# Substitutions in a minibinder against integration host factor

The target was integration host factor from Actinomycetes.

Target sequence: MAMPELTPEQRERALAKALEMRRARAAFVASLKSGEVTMAQALAQAKENPVIGKTRVRQALRALPGWGVARVDALMEIVKIPDSRRLAGLGKSQCESLLRGLREDPLGNA

Starting minibinder sequence: SEEEKMFEIAIPEAYEFLKQFEPGVTFEEAKEMFESLRKQFEKHEPEAKGLTPDEFLEAFKEVVKILN

Structure prediction before any mutation:
Amino acid sequence: MAMPELTPEQRERALAKALEMRRARAAFVASLKSGEVTMAQALAQAKENPVIGKTRVRQALRALPGWGVARVDALMEIVKIPDSRRLAGLGKSQCESLLRGLREDPLGNA
Amino acid sequence: SEEEKMFEIAIPEAYEFLKQFEPGVTFEEAKEMFESLRKQFEKHEPEAKGLTPDEFLEAFKEVVKILN
């Protein structure tokens, strides 16, 4: 029923996997902020890379330079992306609309 | 709570993973194992504070492998 009491070594090994995931996601988000990875590249990898795929759309958009709360909210509403949606959960038409919106800047920026 | 609701989202995936090793496991048994690991981490691992459900799920999967 309940899990047996783990040894310190077993807990540390398990925790290391969780922290590895955390570090990988932080690195991915940083790569979006720096421009090293584009949103198009991220979406293309989302189905095959769980670090990217499990990242929420809102978090990924917020990482992009110049994309604050208001712009992200507007884009997600226009494309009709639910607030909790992950990158891997976007359909092809949602991905295309998202990328178009990023290029066209719904708030009027080039 | 909102944190509990967030972690509940991960339990179905934990259950499906556990079934690969223990085909007869029930959803309630998987939920109990998942929550037991959360409790052990809260008690013993300060670095686990603030883990997201997806991150914690990776720890859960590793524990399942360790025990099998």

All structures were computer models, and all effects on binding were predicted from them rather than measured.

## Round 1: Glu29Gln/Lys49Arg

Glu29Gln/Lys49Arg performed about as well in silico as the starting design, which remained the parent, the best design so far. In binder helix 2, Glu29 had rested against target Met1, which glutamine only grazed. Position 49 in helix 3 made no lasting target contact as either lysine or arginine.

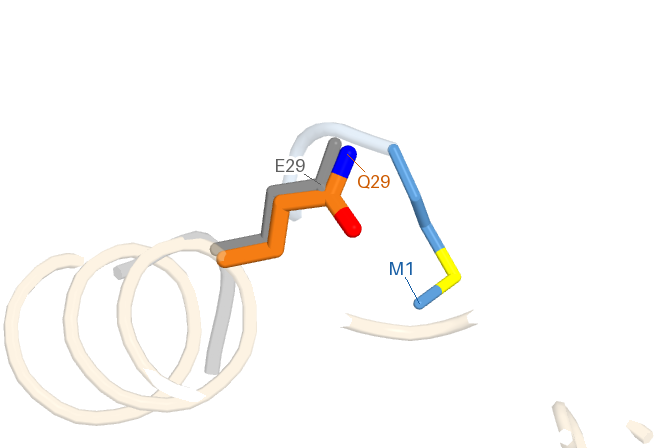
Glu29Gln beside target Met1, with the old side chain in gray, the new one in orange and the target residue in blue. These views use one predicted model apiece and draw its polar contacts as dashes; a bond that most other predictions lack is treated as absent in the text.

## Round 2: Ala10Val/Gly50Ser

Ala10Val/Gly50Ser outperformed the parent in silico and was carried forward. In helix 3, Gly50 had hydrogen-bonded to target Arg22 through its backbone; serine kept that bond and added another through its hydroxyl. Val10 in helix 1 brushed target Arg56 and Arg86, where alanine had made no persistent contact.

Among other shifts, binder Asp54 gained a salt bridge to target Arg56, while binder Glu13 lost one to target Lys54. Either substitution, or both, could have produced the improvement.

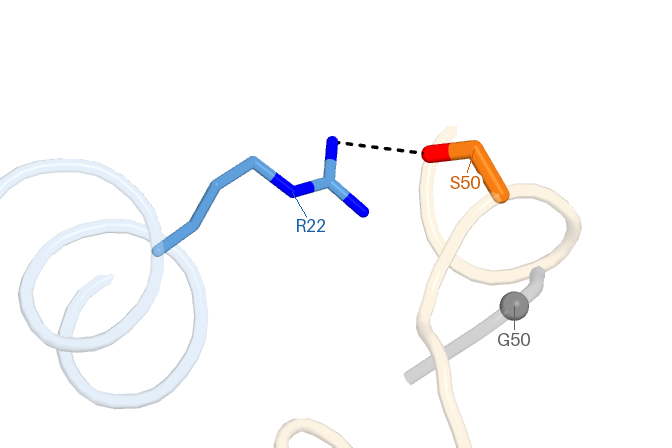
Gly50Ser with target Arg22.

## Round 3: Leu37Met

Leu37Met left predicted performance essentially unchanged and was not kept. Both hydrophobic side chains lay against target Met3 from helix 2. Binder Gln40 and Phe41 gained packing with target Leu6, but binder Ser50 lost its side-chain bond to target Arg22, so gains and losses may have cancelled.

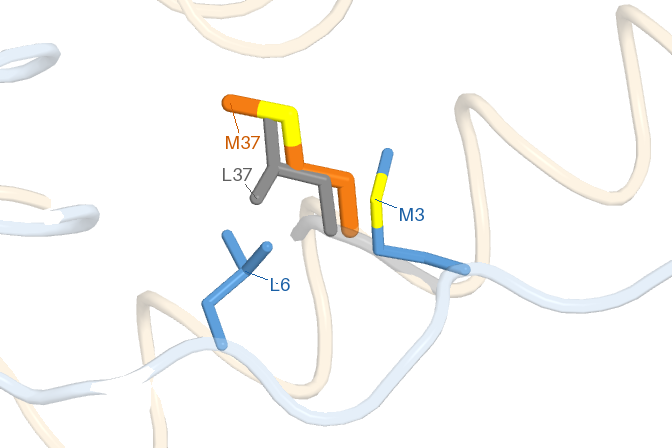
Leu37Met with target Met3 and Leu6.

## Round 4: Glu13Asp/Ala59Asp

The Glu13Asp/Ala59Asp variant underperformed the parent by a wide margin in silico and was discarded. In the parent, Glu13 in helix 1 formed a salt bridge with target Arg86, and Ala59 in helix 4 sat against target Ala14. The variant could not be placed reliably, leaving its contacts unknown. Burying a carboxylate in place of a methyl group was plausibly costly, though shortening residue 13 may also have mattered.

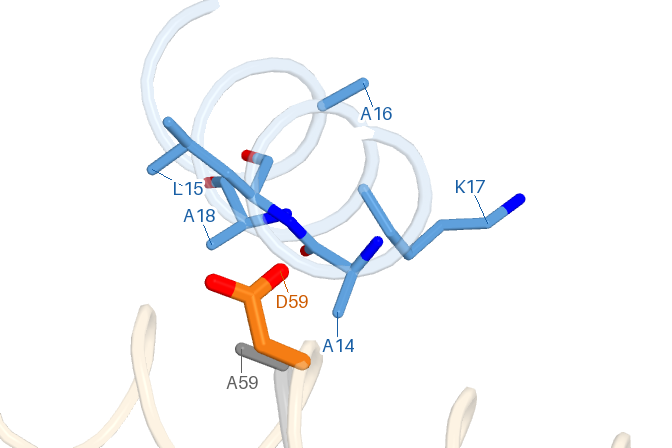
Ala59Asp, overlaid on the parent's pose, with target Ala14, Leu15, Ala16, Lys17 and Ala18.

## Round 5: Glu13Asp/Glu62Tyr

With Glu13Asp/Glu62Tyr, the design heavily underperformed in silico, and the parent stood. Asp13 paired with target Lys54 instead of Arg86. In helix 4, Tyr62 lay along target Arg13, Ala14 and Lys17, but its neutral ring could not reproduce glutamate's salt bridge to Arg13. That loss offered a reasonable explanation, although Glu13Asp, shared with the previous round, remained a suspect.

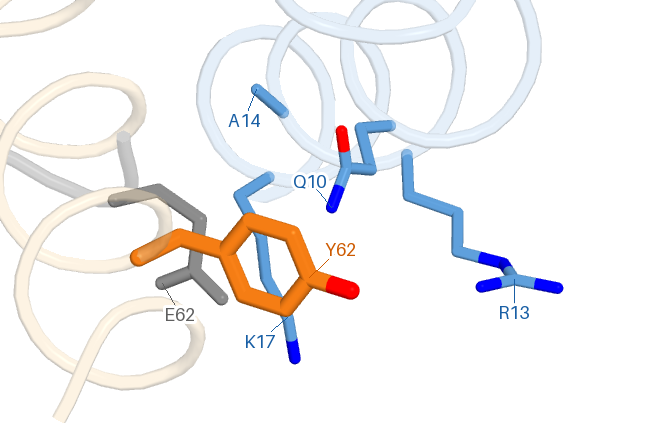
Glu62Tyr with target Gln10, Arg13, Ala14 and Lys17.

## Round 6: Met6Ile/Asp54Gly

Met6Ile/Asp54Gly underperformed in silico and was dropped. Met6 in helix 1 had only skimmed target Arg56, whereas Asp54 in helix 4 had formed salt bridges with target Arg56 and Arg86. Neither replacement maintained a target contact. Removing the acid from this basic patch was probably the greater cost, and glycine may also have loosened the helix.

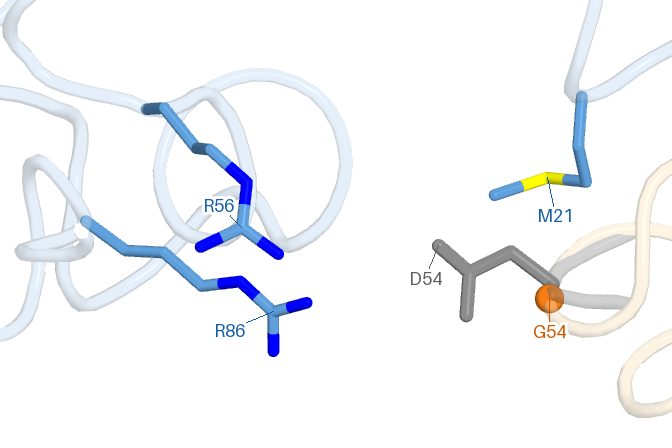
Asp54Gly with target Met21, Arg56 and Arg86.

## Round 7: Lys61Ala

In silico, Lys61Ala outperformed the parent and took its place. Lys61 in helix 4 had held a positive charge close to target Lys54. Alanine made no stable target contact, so the benefit probably came from relieving repulsion with a small residue well suited to a helix. Nearby, binder Glu58 shifted its packing from target Lys54 to Ala18.

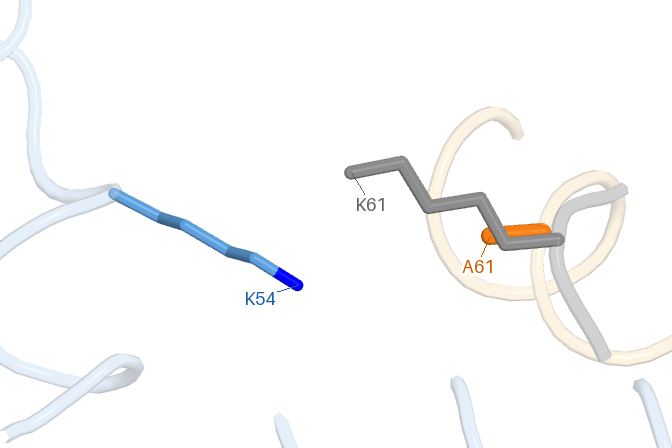
Lys61Ala with target Lys54.

## Round 8: Glu13Trp/Glu58Asp

Glu13Trp/Glu58Asp was set aside after underperforming the new parent in silico. Trp13 leaned on target Arg86 but gave up glutamate's salt bridges to target Arg56 and Arg86. In helix 4, Asp58 preserved both the packing against target Ala18 and Met21 and the salt bridge to target Lys54. The contacts therefore pointed to position 13, without excluding a cost from the shorter acid at 58.

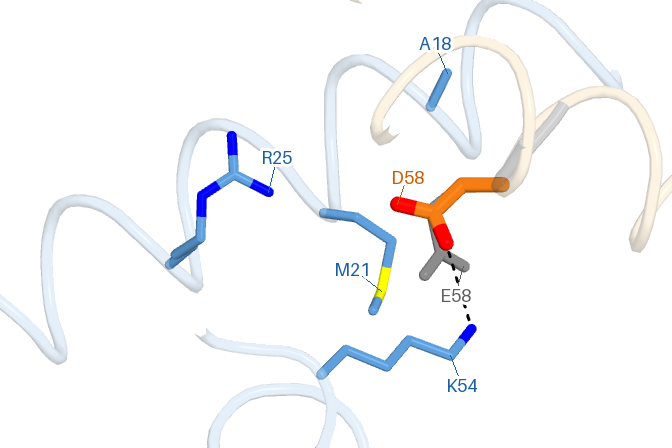
Glu58Asp with target Ala18, Met21, Arg25 and Lys54.

## Round 9: Glu32Lys/Glu55Lys

The double charge reversal Glu32Lys/Glu55Lys greatly underperformed in silico and was rejected. In helix 2, Lys32 lost glutamate's hydrogen bond to the backbone of target Met1. In helix 4, Lys55 still touched target Arg22, but a salt bridge had become a meeting of like charges. Binder Ser50 also lost its backbone bond to that arginine, and binder Leu51 left target Ala18, consistent with repulsion disturbing the neighbourhood.

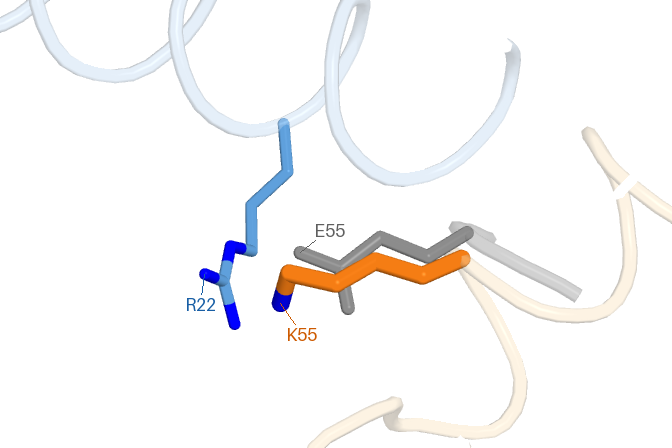
Glu55Lys with target Arg22.

## Round 10: Glu32Val

Glu32Val was on a par with the parent in silico and was not adopted. Valine also gave up the hydrogen bond to the backbone of target Met1, so that bond appeared dispensable. This made Glu55Lys the likelier cause of the previous result, although lysine at 32 was never tested alone.

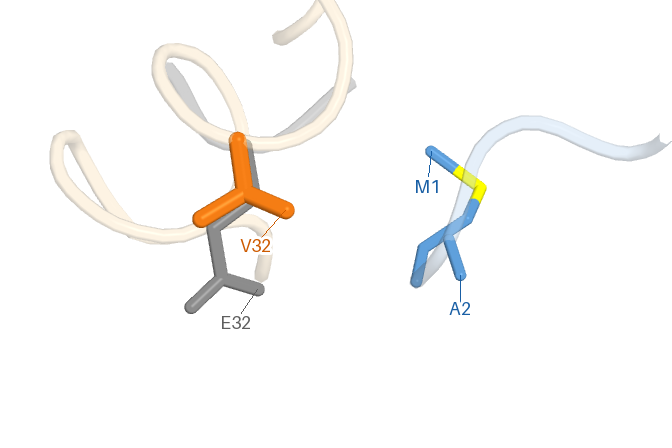
Glu32Val with target Met1 and Ala2.

## Round 11: Met6Glu/Asp54Glu

Met6Glu/Asp54Glu underperformed sharply in silico, leaving the parent in place. Glu6 gained a salt bridge to target Arg56, and Glu54 retained those to target Arg56 and Arg86. Binder Glu13, however, lost its pairing with target Arg56. The acids may have competed for the same arginine, but these largely favorable contacts did not explain so large a decline.

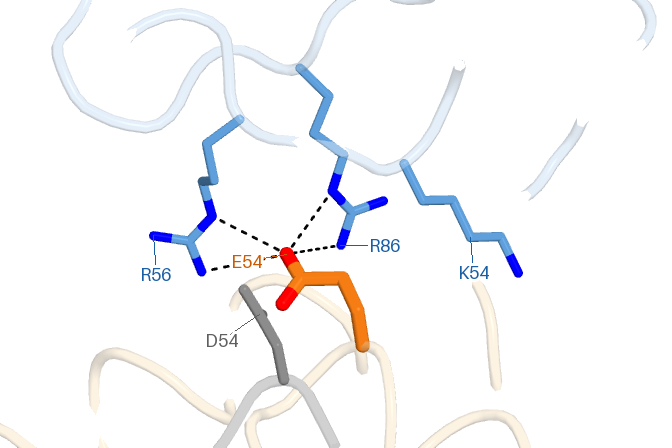
Asp54Glu with target Lys54, Arg56 and Arg86.

## Round 12: Leu37Ile

Leu37Ile roughly matched the parent in silico and was not retained. The β-branched isoleucine lost leucine's contact with target Met3 and only grazed target Leu6. Binder Phe60 and Val63 also parted from target Met3, while binder Phe41 gained packing with target Leu6 and Ala14, perhaps in compensation.

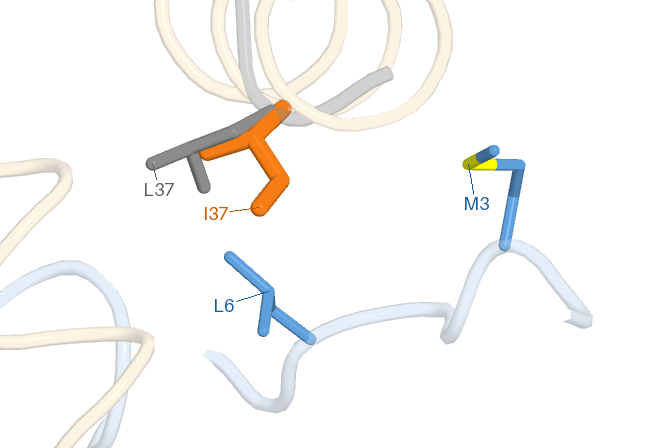
Leu37Ile with target Met3 and Leu6.

## Round 13: Leu37Phe/Glu55Lys

Leu37Phe/Glu55Lys severely underperformed in silico and was discarded. The parent's Leu37 had contacted target Met3, and its Glu55 had paired with target Arg22, but the variant yielded no dependable binding arrangement. Another large decline involving Glu55Lys strengthened the case against that reversal, though the bulky Phe37 could have contributed.

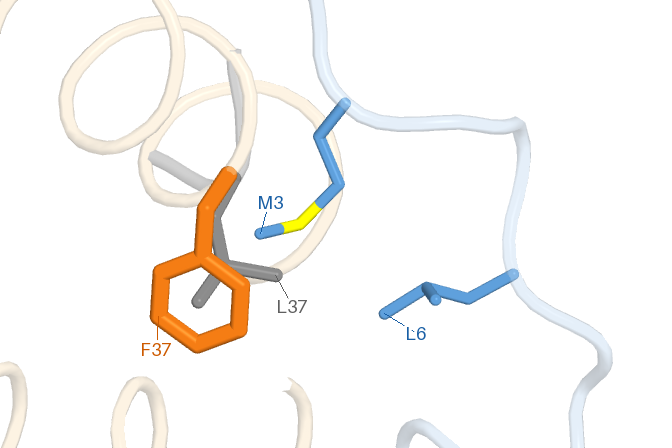
Leu37Phe, overlaid on the parent's pose, with target Met3 and Leu6.

## Round 14: Ile66Val

Ile66Val made no appreciable difference in silico, so isoleucine stayed. Near the end of helix 4, both side chains nestled against target Gln10 and Arg13, suggesting that isoleucine's extra carbon added little.

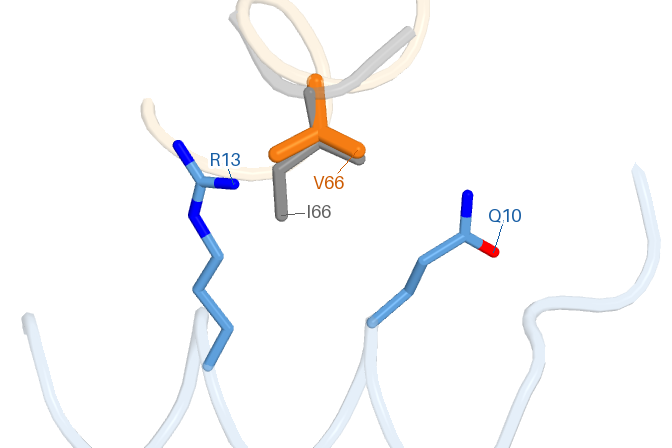
Ile66Val with target Gln10 and Arg13.

## Round 15: Ile9Met

Ile9Met came out level with the parent in silico and was not kept. Ile9 in helix 1 had rested on target Ser84, whereas methionine found no consistent partner. The lost contact was apparently a minor one.

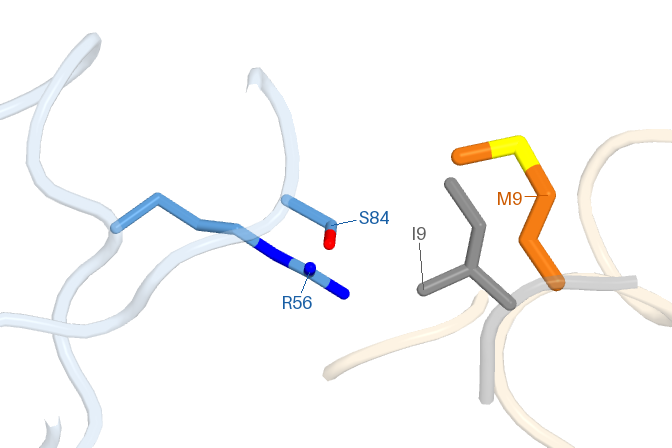
Ile9Met with target Arg56 and Ser84.

## Round 16: Ile9Trp

Ile9Trp neither outperformed nor underperformed the parent in silico, and the parent was retained. The indole reached target Asp83 as well as Ser84. Since neither losing nor enlarging this contact mattered, position 9 seemed to contribute little.

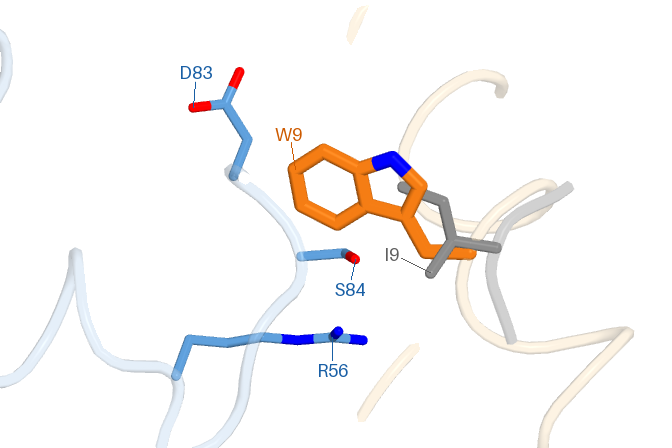
Ile9Trp with target Arg56, Asp83 and Ser84.

## The resulting design

The best design carried Ala10Val/Gly50Ser/Lys61Ala. It far outperformed the starting design in silico, and its interface was modelled with confidence.

Final sequence: SEEEKMFEIVIPEAYEFLKQFEPGVTFEEAKEMFESLRKQFEKHEPEAKSLTPDEFLEAFAEVVKILN

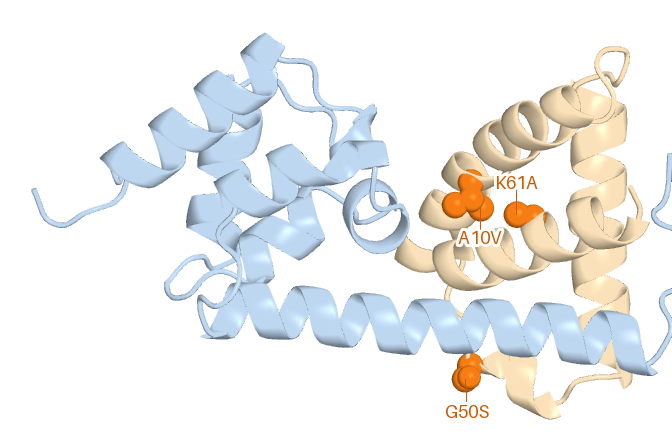
The final complex, with the target in pale blue, the binder in pale orange and the side chains that differ from the start as orange spheres.

## What the target wants from a binder

The predictions favored acidic binder residues facing the target's basic side chains: Glu13 and Asp54 at target Arg56 and Arg86, Glu55 at target Arg22, Glu58 at target Lys54, and Glu62 at target Arg13. These acids were changed only in paired substitutions, so their individual importance remained an inference. The clearest lesson was the preference for alanine over lysine at binder position 61, beside target Lys54. Binder Ser50, hydrogen-bonded to target Arg22, was favored together with Val10.

In the model, hydrophobic binder residues Met33, Leu37, Phe60, Val63 and Leu67 held the target's N-terminal segment, aided by hydrogen bonds from binder Gln40 and His44. Binder Phe41, Leu51, Ala59 and Ile66 lined the adjoining target helix. Binder positions 9 and 32 tolerated change, and 37 and 66 accepted similar hydrophobic residues, all without gain.

The predictions argued against positive charge at binder positions 55 and 61, removing the acids at 13, 54 or 62, and probably burying a charge at 59. Extra negative charge was not automatically favored: the variant that added an acid at 6 and lengthened the one at 54 fared far worse.